# Interface edits in a minibinder against a DUF2383 domain-containing protein

The target was a DUF2383 domain-containing protein from Methylococcales.

Target sequence: MRSCCKQVKEFVIFGRQLHAVIVRLYETLGEHAELERVRMLLDFLQRHERNLETALARFEKNSRGGILEAWLEYSPSLNAGQVLDDIKLPEKPSSDDIFAAALKFDDTLIELYRELAVKAADHKTREVFQNLLKLEEGEKNQIVRAALSLQDM

Starting binder sequence: SAEEQELEALFVLIMIPRFPDAQSLLKHAAKMELTDDQKEEIIRGLAERFGDGPDSLRKRLQAAIDQ

Modelled complex:
Amino acid sequence: MRSCCKQVKEFVIFGRQLHAVIVRLYETLGEHAELERVRMLLDFLQRHERNLETALARFEKNSRGGILEAWLEYSPSLNAGQVLDDIKLPEKPSSDDIFAAALKFDDTLIELYRELAVKAADHKTREVFQNLLKLEEGEKNQIVRAALSLQDM
Amino acid sequence: SAEEQELEALFVLIMIPRFPDAQSLLKHAAKMELTDDQKEEIIRGLAERFGDGPDSLRKRLQAAIDQ
């Protein structure tokens, strides 16, 4: 087991995989939802997760200059399944339960990308994670705005 | 119930700016129990937001309901 280090690409792949698994979770919740407004909320959330997954996939494909191969002296456990298991959604979650889960997922990656920007050894690596952080924060803000608008219902 | 229909309609109206186009939202509205007045309000909101013609939106909503 390697304990000191991970490459940039390992973190980017984890982020893309987490978004993909979250999309699948939202699809499954939508299939079992009884209220169409809950399905509509999940459709909205899926679009945000797919946008993030696509952005990371595009970054992986278009990266140049050895950026993805750069090393960080930072080797946290990266387990998308554990992130989902920690949320503990009820069998028939409310809109509030779904929003809380969505924000917790986004916060997980925001916290990770912030730490990676701090741990980055060079300016180019730091900039990668600062850009990913900005992207994640922007999407979180859209979710928060939707949640606040729907709470006033 | 009338209360549930009112909540469904309000939910749709609030979500209009958060969807990419009228068609992606109409597929959900078509599955909701909405009054004719609520459908017209949604159609007007979609036309205003996305620029689609109201008559075109009415036809698309009805087609989605009929499926």
């Amino acid at each position: 087991m390697r304990s000191c280090c991970k490459q940039v690409k390992e973190f980017v792949i984890f982020g893309r995989q987490l978004h993909a698994v979250i999309v699948r979770l939202y699809e499954t919740l939508g299939e079992h939802a009884e209220l169409e407004r809950v399905r509509m909320l999940l459709d909205f959330l899926q679009r945000h997760e797919r946008n993030l997954e696509t952005a990371l996939a595009r970054f992986e494909k278009n990266s140049r200059g050895g950026i993805l191969e750069a090393w960080l002296e930072y080797s946290p456990s990266l387990n998308a399944g554990q992130v989902l298991d920690d949320i503990k959604l009820p069998e028939k979650p409310s809109s509030d339960d779904i929003f809380a889960a969505a924000l917790k997922f986004d916060d997980t990656l925001i916290e990770l990308y912030r730490e990676l920007a701090v741990k980055a050894a060079d300016h180019k690596t730091r900039e990668v994670f600062q850009n990913l952080l900005k992207l994640e924060e922007g999407e979180k803000n859209q979710i928060v705005r939707a949640a606040l608008s729907l709470q006033d219902m | 119930s009338a209360e549930e229909q009112e909540l469904e309609a309000l939910f749709v109206l609030i979500m209009i700016p958060r969807f990419p186009d009228a068609q992606s939202l109409l597929k959900h509205a078509a599955k909701m129990e909405l009054t004719d007045d609520q459908k017209e309000e949604i159609i007007r909101g979609l036309a205003e937001r996305f620029g689609d013609g109201p008559d075109s939106l009415r036809k698309r909503l009805q087609a989605a309901i009929d499926q």

All structures and binding effects were computed, not measured, and may be mistaken.

## Contacts around target Arg37 and Asp43

The first mutant carried E8N in binder helix 1, where Glu8 had formed a salt bridge with target Arg37. It ranked far better than the starting design and became the parent, the design on which further edits were made. Asn8 hydrogen-bonded to the same arginine, and binder Leu7 now packed against it too. The shorter, neutral amide may have let the helix settle more closely while keeping a polar link.

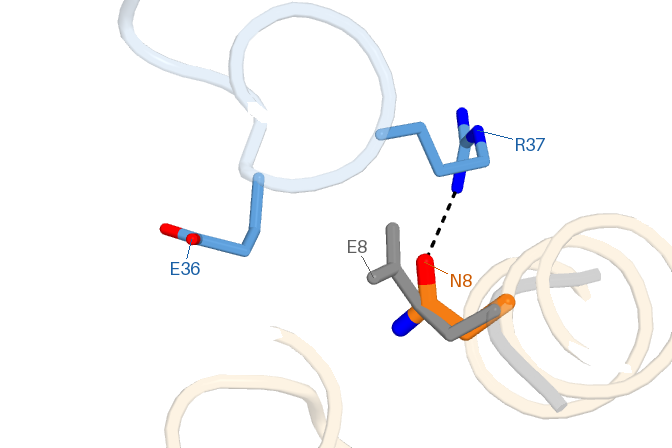
E8N beside target Glu36 and Arg37, with the old side chain in gray, the new one in orange and target residues in blue. These views use one predicted model apiece and draw its polar contacts as dashes; some don't hold up in repeat predictions, and the text doesn't count them.

H28K changed a helix 2 histidine that hydrogen-bonded to target Glu36 and Asp43 and lay against Arg39, Met40 and Asp43. This mutant ranked far worse than the parent and was dropped. No reliable complex was predicted. Although lysine complements acidic residues in charge, its flexible chain probably could not replace a compact ring that both bridged them and covered the methionine.

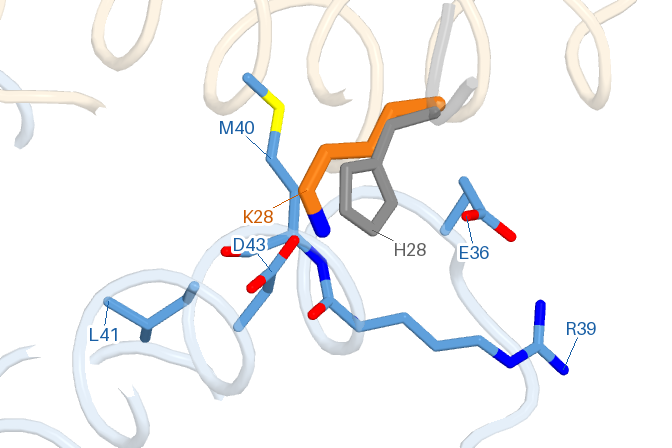
H28K superimposed on the parent's pose, near target Glu36, Arg39, Met40 and Asp43.

N8W placed tryptophan where binder Asn8 had hydrogen-bonded to target Arg37. The result ranked far worse, so asparagine stayed. The binder could not be placed on the target with confidence. Together with E8N, this suggested that the site suited a small polar side chain and had little room for an indole.

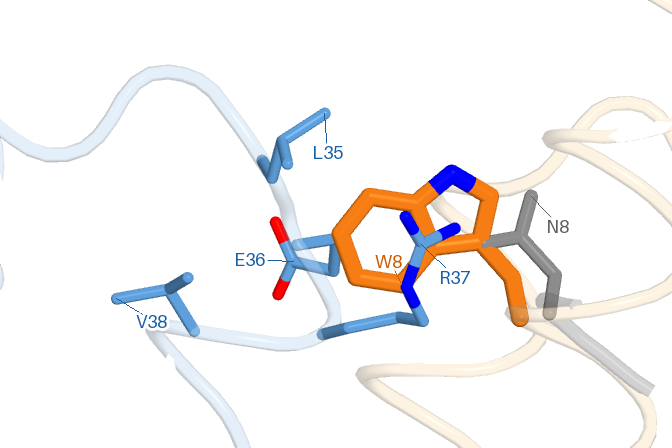
N8W overlaid on the parent's pose, with target Leu35, Glu36, Arg37 and Val38.

## The surface around target Phe44 and Arg47

P20E replaced a proline in the binder's loop that rested against target Arg47. It ranked far worse than the parent and was not kept. Glu20 made no lasting contact with the target. Arg47 instead formed a salt bridge with binder Asp21 and a hydrogen bond with Ser24, while binder Lys27 lost its salt bridge to target Asp43. Removing the rigid proline may have rearranged this parent's loop at the expense of that pairing.

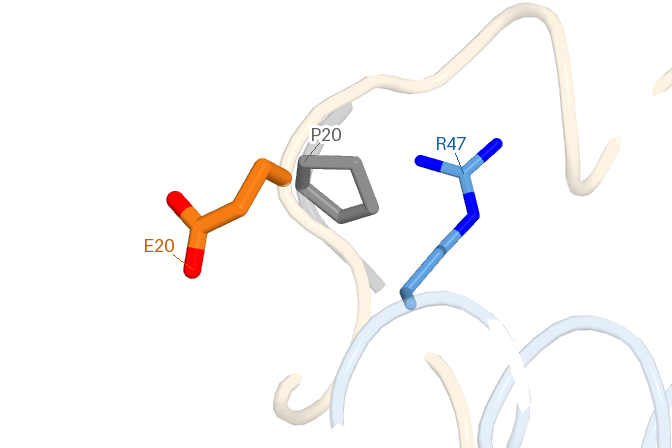
P20E next to target Arg47.

In helix 1, M15Q altered a methionine that packed against target Met40, Phe44 and Leu150. The mutant ranked far worse and was set aside. Gln15 touched only Met40. Binder Ile14 also lost contact with target Leu150, binder Phe19 with target Phe44, and binder Lys27 with target Asp43. A polar amide was probably a poor match for this hydrophobic patch, even at a length similar to methionine's.

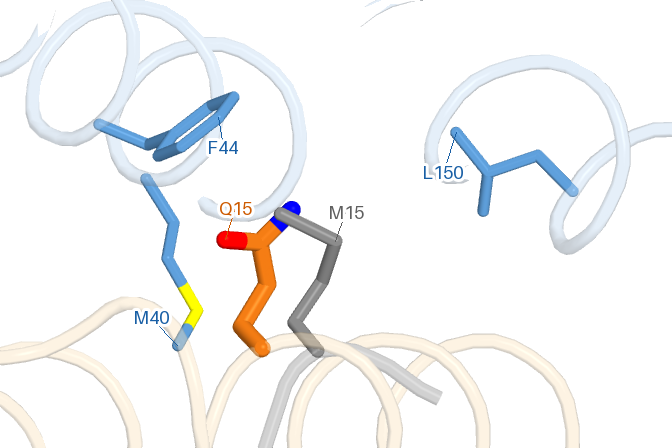
M15Q among target Met40, Phe44 and Leu150.

M15L put leucine at the same position, facing the same three target residues. It too ranked far worse, leaving Met15 in place. Leu15 reached target Met40 and Phe44 but not Leu150. Neighboring contacts shifted: among other changes, binder Phe11 left target Met40 and gained Ser95, and the salt bridge from binder Lys27 was again lost. Hydrophobicity alone thus seemed insufficient, and methionine's longer, unbranched chain may have been needed to reach Leu150.

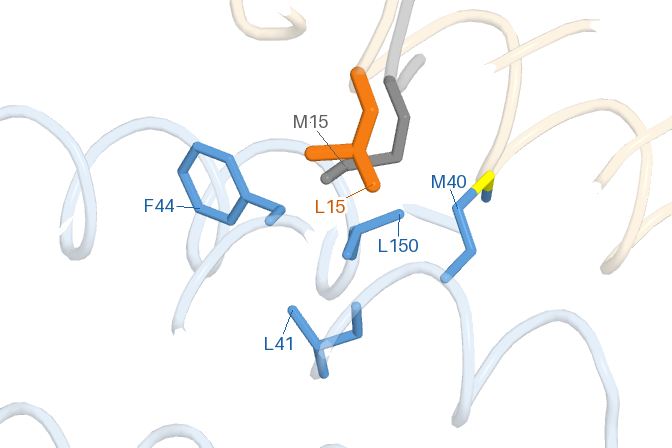
M15L with target Met40, Leu41, Phe44 and Leu150.

M15Y+F19W+M32H combined an edit at that methionine with two in the binder's loops. Phe19 had packed against target Met40, Asp43 and Phe44, and binder Met32 against target Glu36 and Arg37. The combination ranked far worse and was discarded. It gave no dependable binding pose. Larger aromatics at positions 15 and 19 may have crowded the surface they shared, but no single edit could be blamed.

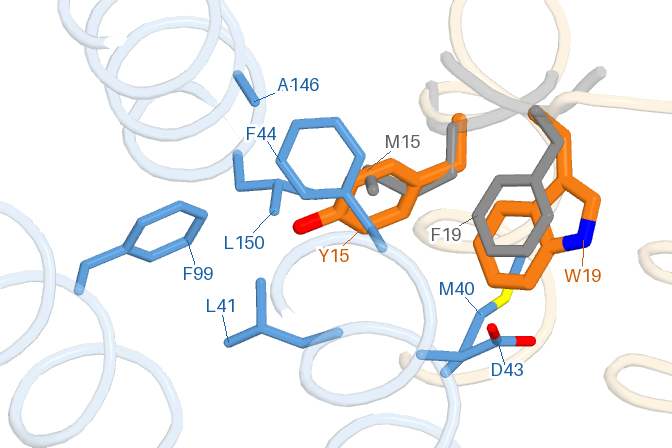
M15Y and F19W laid onto the parent's pose, near target Met40, Asp43, Phe44 and Leu150.

R18H exchanged a helix 1 arginine that lay against target Phe44 and Ala146 and hydrogen-bonded to Ser149. This mutant ranked better and became the new parent. His18 kept the packing and added target Arg145, although the hydrogen bond was absent. A compact ring may have fitted this surface well, and removing a positive charge near Arg145 may also have helped.

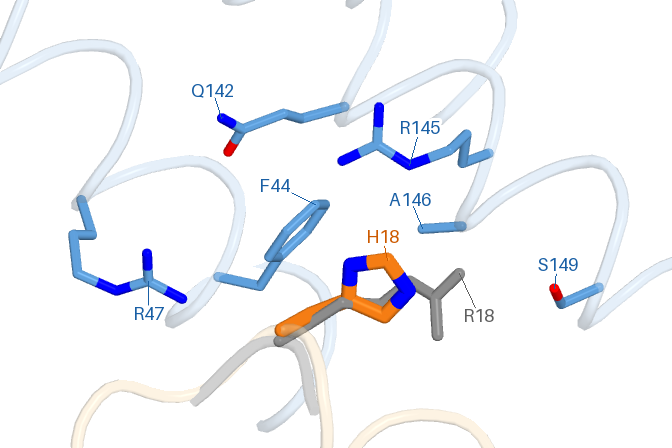
R18H beside target Phe44, Arg145, Ala146 and Ser149.

## Packing on target Met40 and Met153, and its borders

F11W+H18F+H28W enlarged three of the binder's rings. Phe11 had contacted target Arg37, Met40, Leu150 and Met153. Binder His18 had lain on target Phe44, Arg145 and Ala146, and binder His28 had bridged target Glu36 and Asp43. The mutant ranked far worse, and the parent was retained. With no credible complex to inspect, the cause remained open, although either tryptophan could have been too bulky for its site.

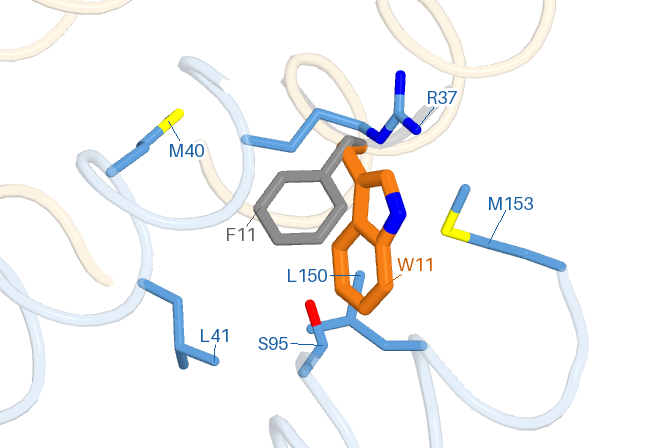
F11W placed on the parent's pose, among target Arg37, Met40, Leu150 and Met153.

L7M+I14K+L25V changed three aliphatic binder residues. Leu7 had touched target Arg37, Ile14 had packed against target Ser149, Leu150 and Met153, and Leu25 against target Met40. The set ranked better than the parent, and all three edits were carried forward. Met7 now lay on target Met153, and Val25 stayed on Met40. Lys14 preserved the isoleucine's contacts and added a hydrogen bond to the backbone of target Ser149.

Binder His18 also gained a hydrogen bond to that serine, while binder Met15 and His28 lost contact with target Met40 and Arg39, respectively. Lysine may have suited its site by packing with its carbon chain and bonding through its amine, but its contribution was not isolated.

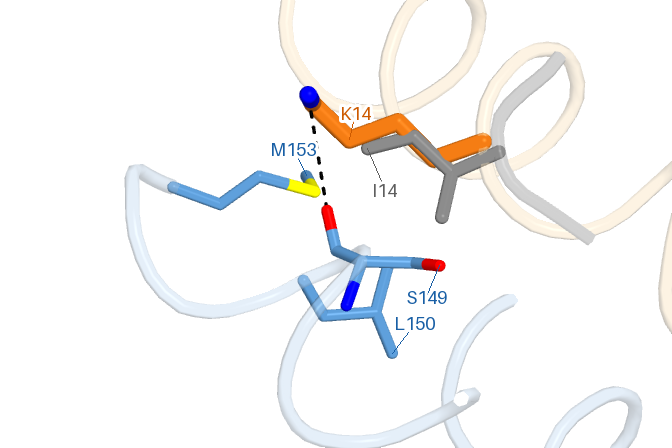
I14K against target Ser149, Leu150 and Met153.

V12I lengthened a helix 1 valine that only grazed target Met40. The ranking was essentially unchanged, and Val12 was kept. Ile12 made similarly marginal contact, although binder Met32 now reached Met40. The position probably lay too far toward the rim for an extra carbon to matter.

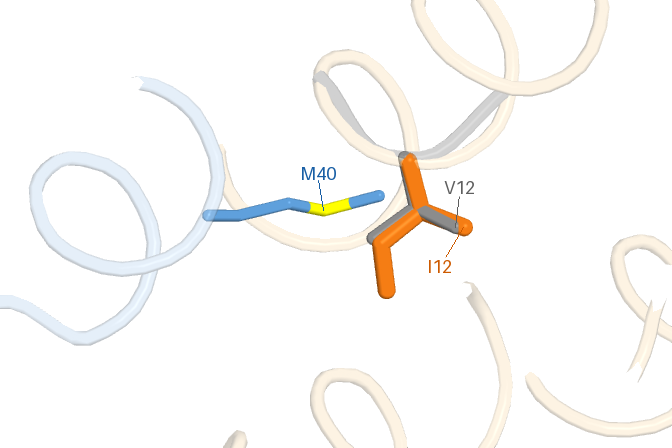
V12I near target Met40.

P20E was then made in the current parent, where binder Pro20 still rested on target Arg47. This time the mutant ranked about level with the parent, which was retained. Glu20 again found no stable partner, and binder Asp21 and Ser24 again engaged Arg47. However, binder Lys27 kept its salt bridge to target Asp43, and binder His28 regained target Arg39. Survival of the salt bridge may explain why the same edit was tolerated in this background.

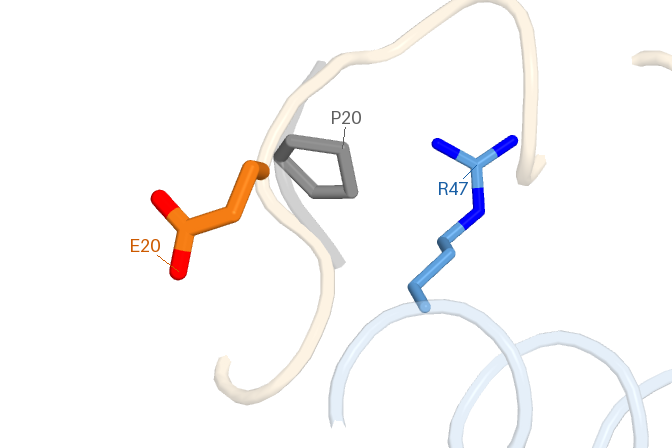
P20E and target Arg47.

F11Y+F19E+H28K edited three binder residues that all packed against target Met40. Phe11 also reached target Arg37, Leu150 and Met153, Phe19 touched target Asp43 and Phe44, and His28 bonded to target Glu36 and Asp43. This mutant ranked far worse and went no further. Its placement on the target was unresolved. H28K had been damaging alone in an earlier parent and may have sufficed here. A carboxylate near Asp43 and a hydroxyl in a hydrophobic site could have added to the cost.

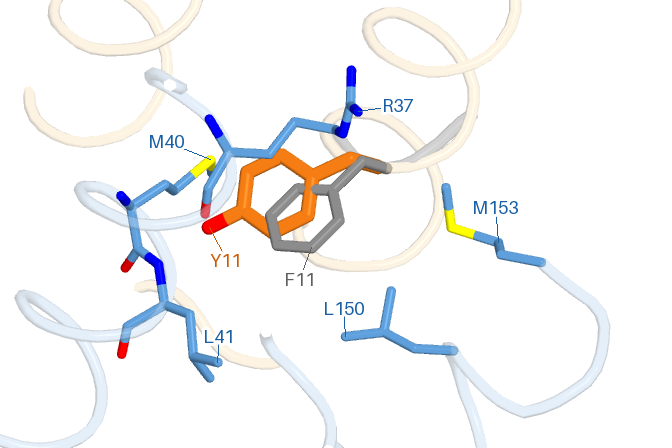
F11Y superimposed on the parent's pose, with target Arg37, Met40, Leu150 and Met153.

N8Y+K14F+H28W put large aromatics at three hydrogen-bonding binder positions. Asn8 had bonded to target Arg37, Lys14 to the backbone of target Ser149, and His28 to target Glu36 and Asp43. Compared with the parent it ranked far worse, and none of the edits was adopted. The prediction did not settle on a trustworthy pose. This agreed with the earlier mutants carrying tryptophan at position 8 or 28, without showing which edit mattered most.

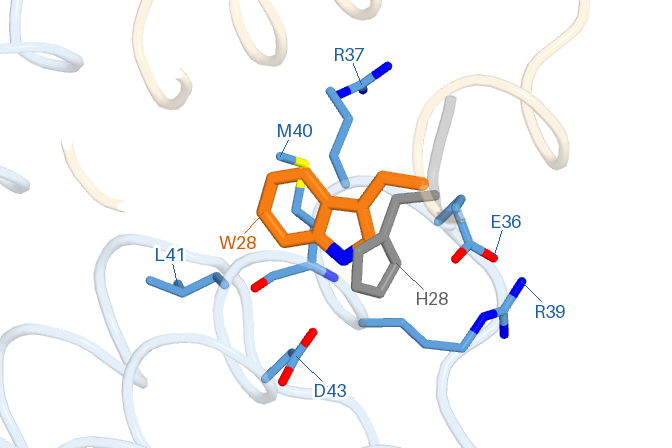
H28W overlaid on the parent's pose, near target Glu36, Arg39, Met40 and Asp43.

## The target segment from Arg145 to Met153

L10Q+H18F+S56D spanned binder helices 1 and 4. Leu10 had packed against target Met153, while His18 had contacted target Phe44, Arg145 and Ala146 and hydrogen-bonded to Ser149. Binder Ser56 had no consistent target contact. The mutant ranked about the same as the parent and did not replace it. Gln10 stayed on Met153, Asp56 remained uninvolved, and binder Met15 gained target Ala146. Phe18 kept the histidine's packing without its hydrogen bond, suggesting that the ring mattered more than the bond, unless the other edits masked a loss.

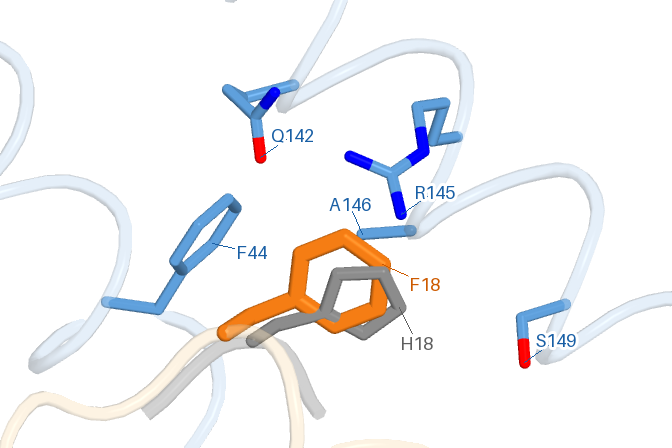
H18F beside target Phe44, Arg145, Ala146 and Ser149.

L10Q was also made alone, replacing the binder leucine that lay against target Met153. It ranked neither clearly better nor worse, and Leu10 remained. Gln10 held the same contact, and binder Met15 again reached target Ala146. The site was probably exposed enough for glutamine to pack through its methylene groups and leave its amide in solvent.

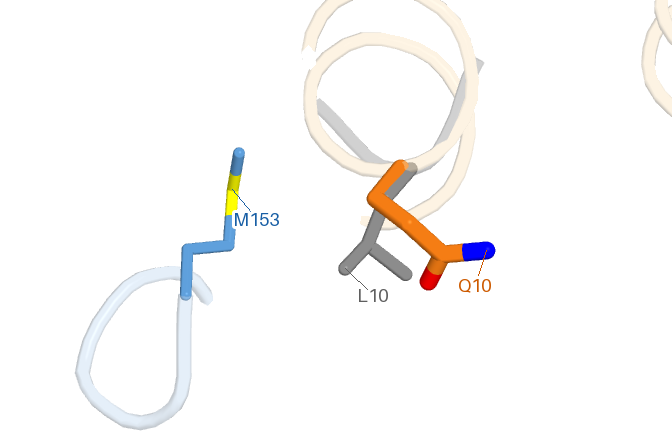
L10Q next to target Met153.

## The whole interface

The best design overall was the parent carrying L7M+E8N+I14K+R18H+L25V. It ranked far better than the starting binder, and its interface was predicted with confidence.

Final binder sequence: SAEEQEMNALFVLKMIPHFPDAQSVLKHAAKMELTDDQKEEIIRGLAERFGDGPDSLRKRLQAAIDQ

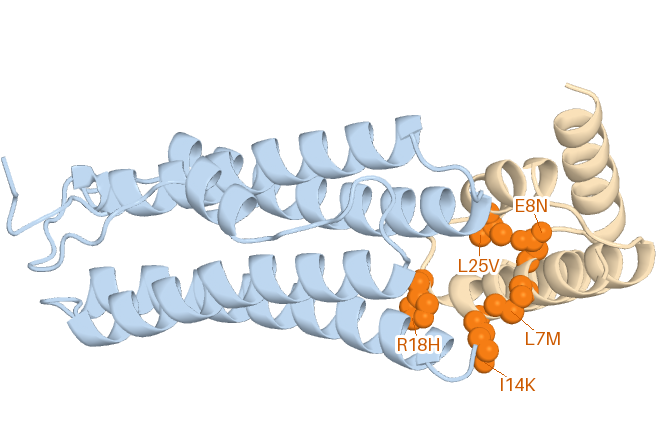
The final complex, with the target in pale blue, the binder in pale orange and side chains that differ from the start as orange spheres.

The predictions favored a binder that covered target Met40, Phe44, Leu150 and Met153 with a hydrophobic center of Phe11, Met15 and Phe19. Position 15 preferred the long, unbranched methionine, while the two phenylalanines were changed only in combinations, leaving their individual requirements less certain. Around this center, the favored binder residues were a small polar Asn8 at target Arg37, His28 between target Glu36 and Asp43, and a ring at position 18 against target Phe44, Arg145 and Ala146. Binder Met7, Lys14 and Val25 were favored as a group, and positions 10 and 12 tolerated the replacements tried.

The predictions argued against tryptophan at binder position 8, glutamine or leucine at 15, lysine at 28, and several larger aromatics introduced together. They also disfavored the mutants whose modelled complexes lost the salt bridge between binder Lys27 and target Asp43.